The starting design is a 63-residue minibinder with two helices, set against a bacterial DUF1795 domain-containing protein. Its first helix makes most of the interface, lying across the target's strands and alongside a target helix, while its second touches the edge of the site.

Target sequence: MNYHCQEGAVTLPVSDYLDSSVHILKFPSLDATLTLTRDRLAQGQTATEYLTAQITMLQQNMTLHGLTAFTPFHTVEQIAGIEFYCEPEQQGMHLYQYVAAYDLTSSLLVMTYCQIRPFTEADLQHWQTLKLNFARRP

Starting binder: MEEEELEKLRRNLRFIYVQFINLVDLAPFMNDDDDDDDEDEVRELVRRIIEKFLEIIRKPLSQ

Predicted starting complex, target first:
């Protein structure tokens, strides 16, 4: 069984694995990062329940300013997602971030776009492009 | 039951990890200055971020 990564393919000893990989992209010109994380929802667990548990745990360990409710959306290719916004503060750093989660059946993909300043309209356009243009590969 | 608790810990760590990596990766951009004190402040800030992360992830193992 091959697992395909960015650089190529790894031949796996078995085919039953959970993909919990993390991808981190840094955009120095934007003072921003994009992070992709993967998990599997428990049987019967919704993406909303998953994210609520993560937000609760995060609130126990740092201050979250500006936390919004979840907003459902669909990508251009009609993939259902949910998003929220928050402003984590830790050690005097104040961050601004949008988070989207996509329940893709085989995995939950979480996309986090984070920057060091409040979002301008241009910054929001970057987020909208990321969020709405996510597309599955065949 | 303890397998379920461990799985919950693994899920929580991914979200916490993302937040703390963002703090570490973005810390240099907070003080974009040529002052030597600013470099020491960024280094100290990153150290405190890492120490806080370690404190958080140790809690589930010690309880």
């Amino acid at each position: 069984m091959n697992y395909h990564c960015q650089e190529g393919a790894v031949t796996l000893p078995v085919s039953d694995y959970l993909d919990s990989s993390v991808h981190i992209l840094k955009f120095p010109s934007l003072d921003a990062t994009l992070t992709l994380t993967r998990d599997r929802l428990a049987q019967g667990q919704t993406a909303t329940e998953y994210l609520t548990a993560q937000i609760t745990m995060l609130q126990q360990n740092m201050t979250l300013h500006g936390l919004t409710a979840f907003t459902p959306f669909h990508t251009v290719e009609q993939i259902a997602g949910i998003e929220f916004y928050c402003e984590p503060e830790q050690q005097g750093m104040h961050l601004y971030q949008y988070v989207a989660a996509y329940d893709l059946t085989s995995s939950l993909l979480v996309m986090t776009y984070c920057q060091i300043r409040p979002f301008t309209e241009a910054d929001l356009q970057h987020w909208q492009t990321l969020k709405l243009n996510f597309a599955r590969r065949p | 039951m303890e397998e379920e608790e461990l799985e919950k810990l693994r899920r929580n760590l991914r979200f916490i990890y993302v937040q703390f990596i963002n703090l570490v990766d973005l810390a240099p951009f907070m003080n974009d200055d040529d002052d030597d004190d600013d470099e020491d402040e960024v280094r100290e800030l990153v150290r405190r971020i890492i120490e806080k992360f370690l404190e958080i992830i140790r809690k589930p193992l010690s309880q």

All structures and effects on binding are computed, so treat them as plausible estimates rather than measurements.

On the first helix, F15, I16, L23 and L26 meet largely nonpolar surface, Q19 and N22 make hydrogen bonds, and R11, R14 and D25 form salt bridges. Residues belong to the binder unless labelled as the target's. Each step is compared with the parent sequence, meaning the best design so far.

## Step 1: R14M

The predicted binding call for R14M is no change. Arginine touches target S20 and pairs with target D39, whereas methionine rests on target V22. R10 picks up a salt bridge to the same aspartate, which may compensate. The parent sequence stays.

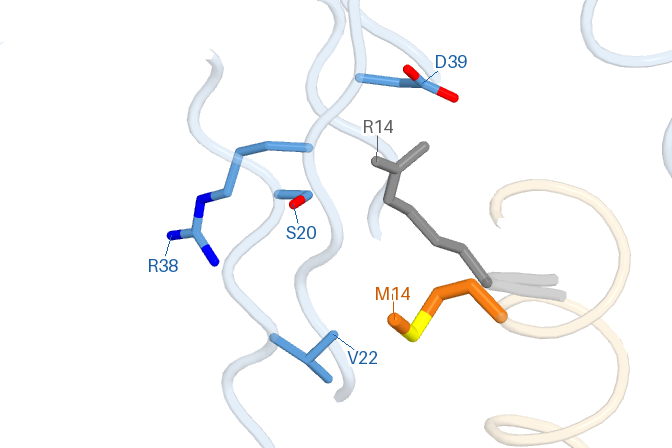
R14M near target S20, V22 and D39, with the old side chain gray, the new one orange and target residues blue. In every panel, a dashed line is a polar contact in that particular model; the description keeps to bonds found in a majority of the models.

## Step 2: N12K and D25E

With N12K and D25E, modelled affinity improves over the parent sequence. Position 12 gives up its hydrogen bond to target Q54 but stays against target M57, and the backbones of R11 and F15 now bond to that glutamine. E25 keeps the salt bridge to target K26 and adds a backbone hydrogen bond to it. Either substitution could be responsible, and both are carried forward.

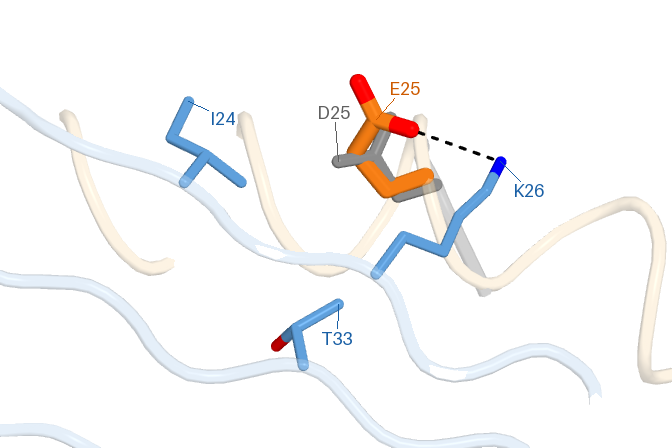
D25E beside target I24, K26 and T33.

## Step 3: V18A and F20L

Placed in the parent sequence, V18A and F20L shift predicted binding very unfavorably. V18 had rested on target T35 and T112, and F20 on target M62 and Q90. The variant cannot be placed reliably, so its contacts are unknown. Shrinking both side chains plausibly removes too much packing, and neither substitution is kept.

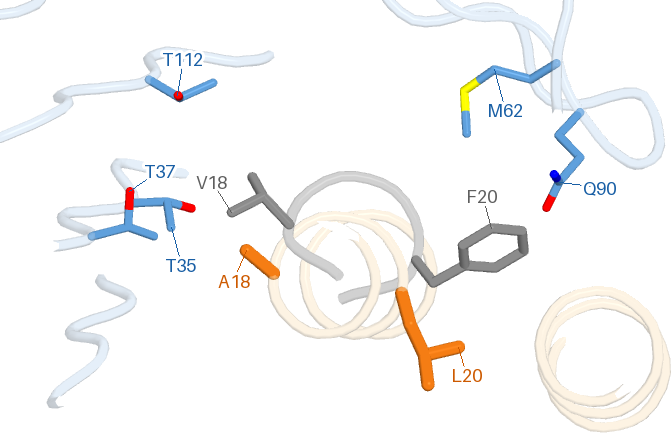
V18A and F20L with target T35, M62, Q90 and T112.

## Step 4: K12S and F20W

Introduced together, K12S and F20W are predicted to impair binding. Serine still touches target M57, but tryptophan loses phenylalanine's contacts with target M62 and Q90 and finds no stable replacement. The larger ring may fit poorly, though the serine could also contribute. Both are dropped.

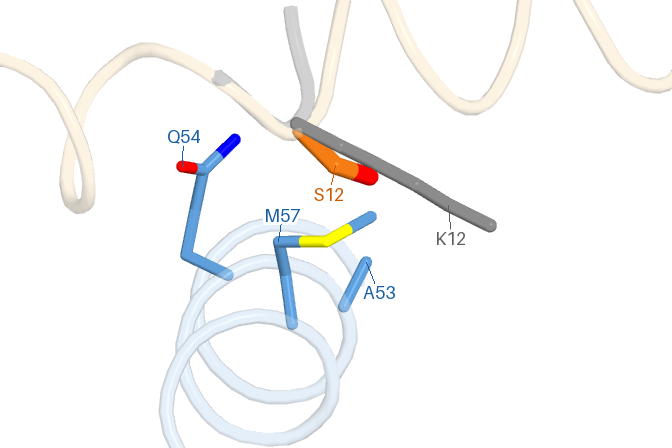
K12S beside target A53, Q54 and M57.

## Step 5: L23M and I49L

For computed binding, L23M with I49L is beneficial. Methionine keeps leucine's contacts with target Q90, M93 and L95 and also reaches target P88, as a longer, more flexible side chain can. Position 49 stays against target Q91, and R14 gains a hydrogen bond to the backbone of target R38. The extra reach is a likely but unproven explanation. Both join the parent sequence.

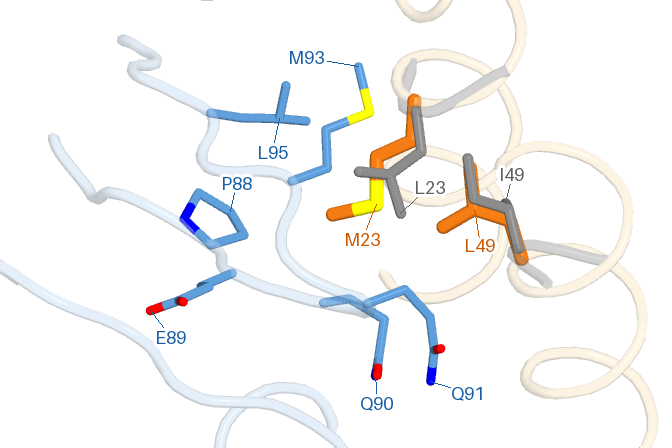
L23M and I49L among target P88, Q90, Q91, M93 and L95.

## Step 6: R48K

For R48K, the prediction is no change in binding. Both long, positive side chains lie against target Q91 from the second helix, so they seem interchangeable here. R48 is retained.

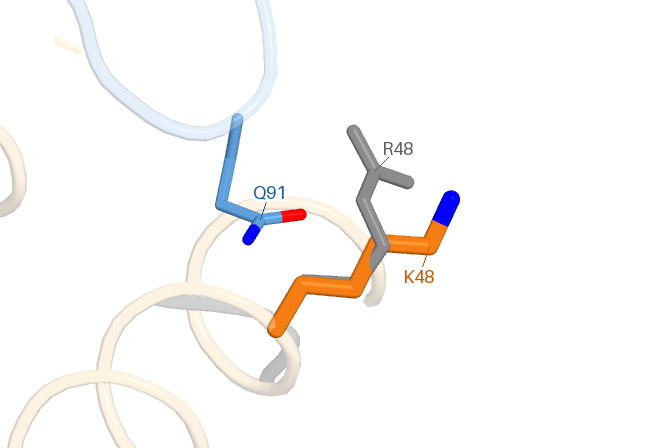
R48K beside target Q91.

## Step 7: M30Q and D32R

Expected affinity with M30Q and D32R shows no real departure from the parent sequence. Glutamine only grazes target M93 and I116, where methionine sat firmly. In the binder's loop, D32R replaces a repulsion from target D31 with a salt bridge, but forfeits the bridge to target R117. These effects may cancel, and neither substitution is adopted.

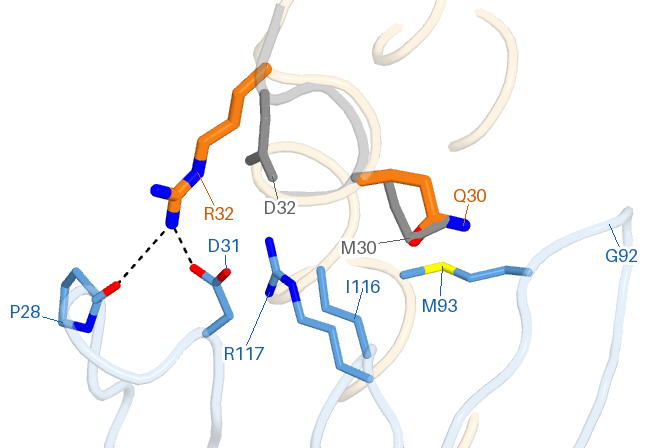
D32R and M30Q with target D31, M93, I116 and R117.

## Step 8: K8E and M30Q

K8E and M30Q leave predicted binding about where it was. Position 8 has no lasting target contact with either charge, and Q30 again only brushes target G92, M93 and I116. The parent sequence is unchanged.

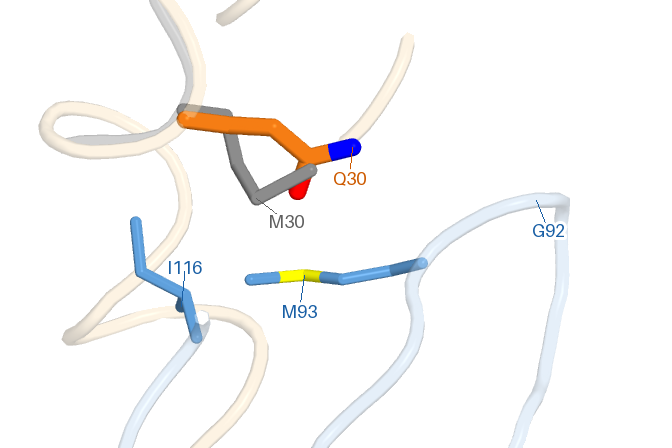
M30Q near target G92, M93 and I116.

## Step 9: M23L and I56S

In this binder, M23L and I56S greatly impair modelled binding. Leucine holds target M93 and L95 but loses target P88 and Q90, while serine still touches target N61. F20 also leaves target Q90, and N22 loses its hydrogen bond to target T35. Earlier parent sequences carried L23, so the reversion alone may not explain so large a drop. Both are discarded.

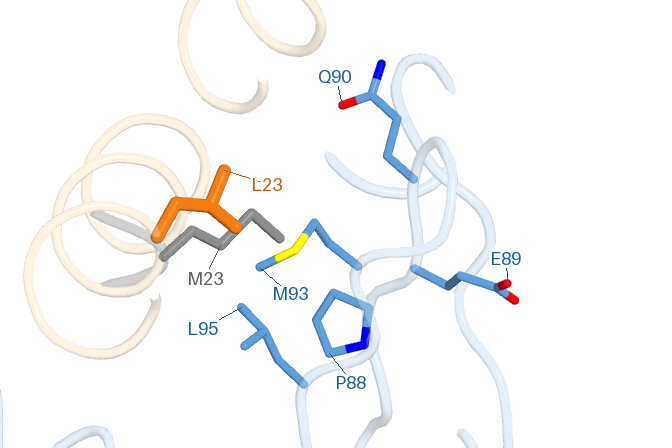
M23L among target P88, Q90, M93 and L95.

## Step 10: I16V and F29Y

For predicted binding, I16V with F29Y is neutral. The shorter valine keeps target M57 and L58 but loses target N61, and tyrosine covers target K26, P28 and D31 just as phenylalanine does. R14 and D32 each lose a polar contact, with no evident net cost. The parent sequence stays.

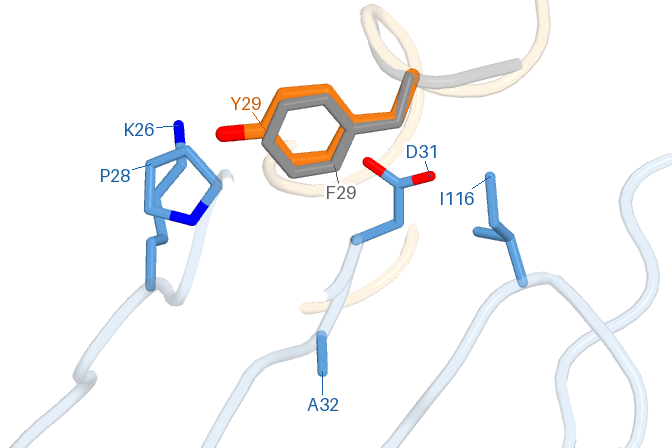
F29Y beside target K26, P28 and D31.

## Step 11: P60E

The computed binding call for P60E is a gain. Proline has no steady partner, whereas glutamate lies against target M57, and neighboring K59 gains a hydrogen bond to target N61. Proline lacks the backbone NH that helices use for hydrogen bonding, so replacing it may let the end of the second helix settle against the target. P60E is carried forward.

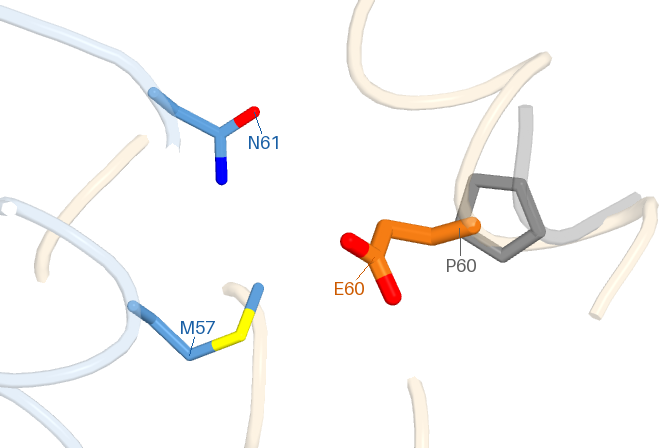
P60E with target M57 and N61.

## Step 12: M30Q

With M30Q alone, predicted affinity stays level with the parent sequence. Contact with target M93 and I116 thins, while A27 picks up target M93. Close packing by residue 30 therefore seems dispensable, though M30 remains.

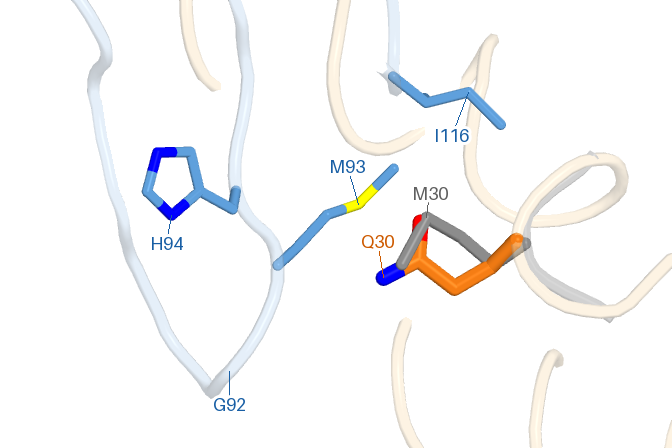
M30Q near target G92, M93, H94 and I116.

## Step 13: N22Y and K59L

N22Y and K59L shift computed binding sharply for the worse. Asparagine hydrogen-bonds to target T33 and T35. Tyrosine keeps only the latter bond, adds one to the backbone of target T112 and spreads across the strands, while M23 and E25 lose contacts nearby. Its bulk may disturb the seating of the helix. L59 also gives up the hydrogen bond to target N61, so the blame cannot be divided. Neither is kept.

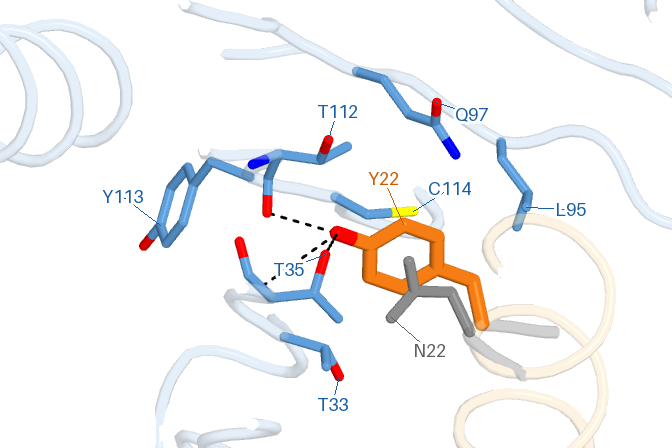
N22Y among target T33, T35, Q97, T112 and C114.

## Step 14: I16F and V18L

Introducing I16F and V18L is expected to impair binding. F16 trades target N61 for target L58 and M62, and L18 adds target T37. However, R14 loses target T37 and its salt bridge to target D39, and F15 leaves target Y50. The larger side chains may be displacing their neighbors, and both are dropped.

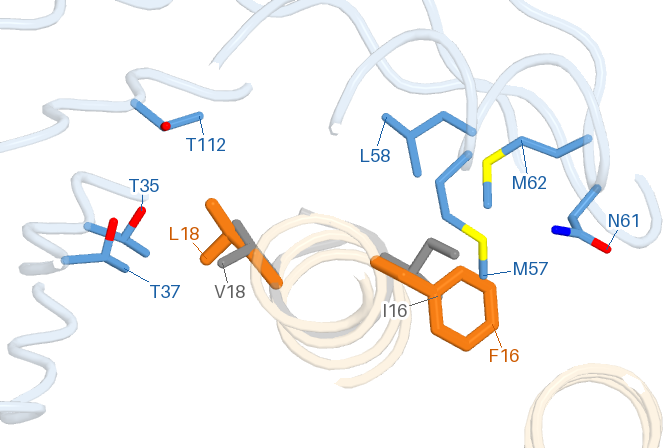
I16F and V18L with target T35, T37, M57, L58 and M62.

## Step 15: F15Y and M23Q

For modelled binding, F15Y with M23Q is detrimental. F15 occupies a mostly nonpolar pocket of target Y50, L51, Q54, L58, F84 and V110. Tyrosine retains only target Q54 and L58, perhaps because its hydroxyl is costly to bury. Q23 hydrogen-bonds to target Q90 but loses target P88 and L95. Either added polar group could be responsible, and the parent sequence stays.

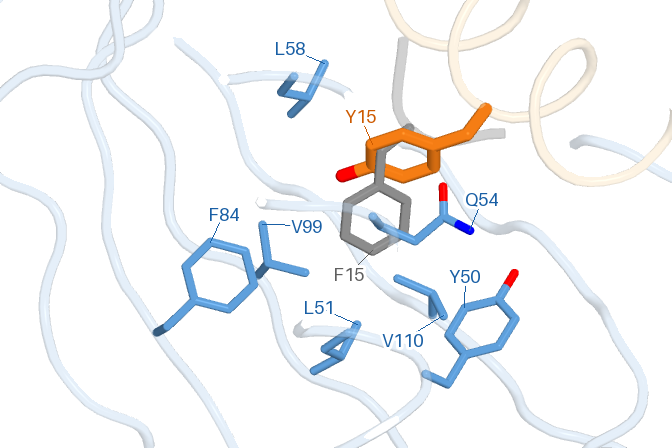
F15Y among target Y50, L51, Q54, L58, F84 and V110.

## Step 16: I16V and F29Y

The predicted call for I16V with F29Y is now a gain. Valine keeps target M57 and exchanges target N61 for target L58, a contact I16 lost when P60E arrived. Tyrosine keeps target K26, P28 and D31. Elsewhere, M23 adds target E89 and E60 leaves target M57. This pair was neutral in step 10, so its value may depend on the background, though the contacts do not settle why. Both are kept.

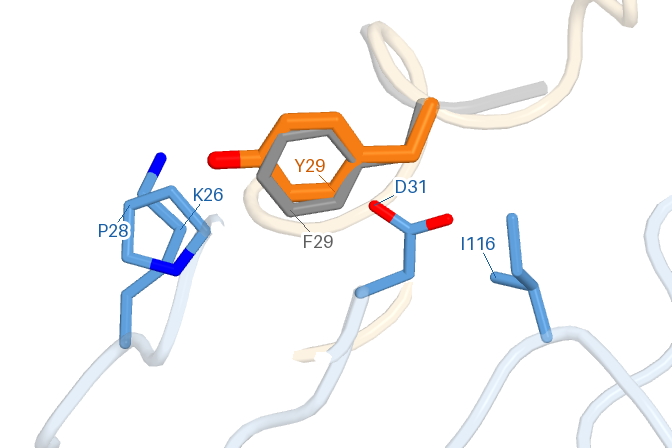
F29Y with target K26, P28, D31 and I116.

## What the predictions favor

The best design comes from step 16 and carries N12K, I16V, L23M, D25E, F29Y, I49L and P60E. It is predicted to bind far better than the start, with a confidently modelled interface.

Final binder: MEEEELEKLRRKLRFVYVQFINMVELAPYMNDDDDDDDEDEVRELVRRLIEKFLEIIRKELSQ

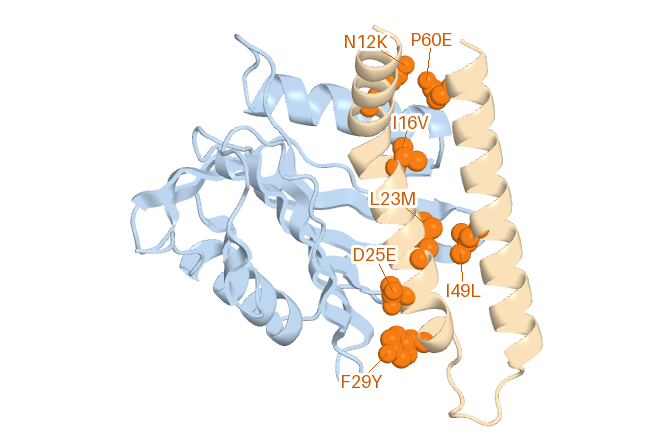
The final complex, with the target pale blue, the binder pale orange and side chains that differ from the start as orange spheres.

The predictions favor a closely fitted nonpolar face on the first helix: phenylalanine at 15 in the pocket, compact valines at 16 and 18, phenylalanine at 20, and methionine at 23 reaching target P88. L26 and an aromatic ring at 29 extend this face. Among the polar contacts, Q19 bonds to target Q97, N22 bonds to target T33 and T35, and E25 pairs with target K26. On the second helix, glutamate is favored over proline at 60, with K59 reaching target N61. Positions 8, 14, 30, 32 and 48 tolerate the substitutions tried.

The changes to avoid were all tried in pairs, so each is only a suspect: added polarity at 15 or 23, extra bulk at 16 or 22, a size change in either direction at 18 or 20, and serine at 56 or leucine at 59, where the second helix meets target N61.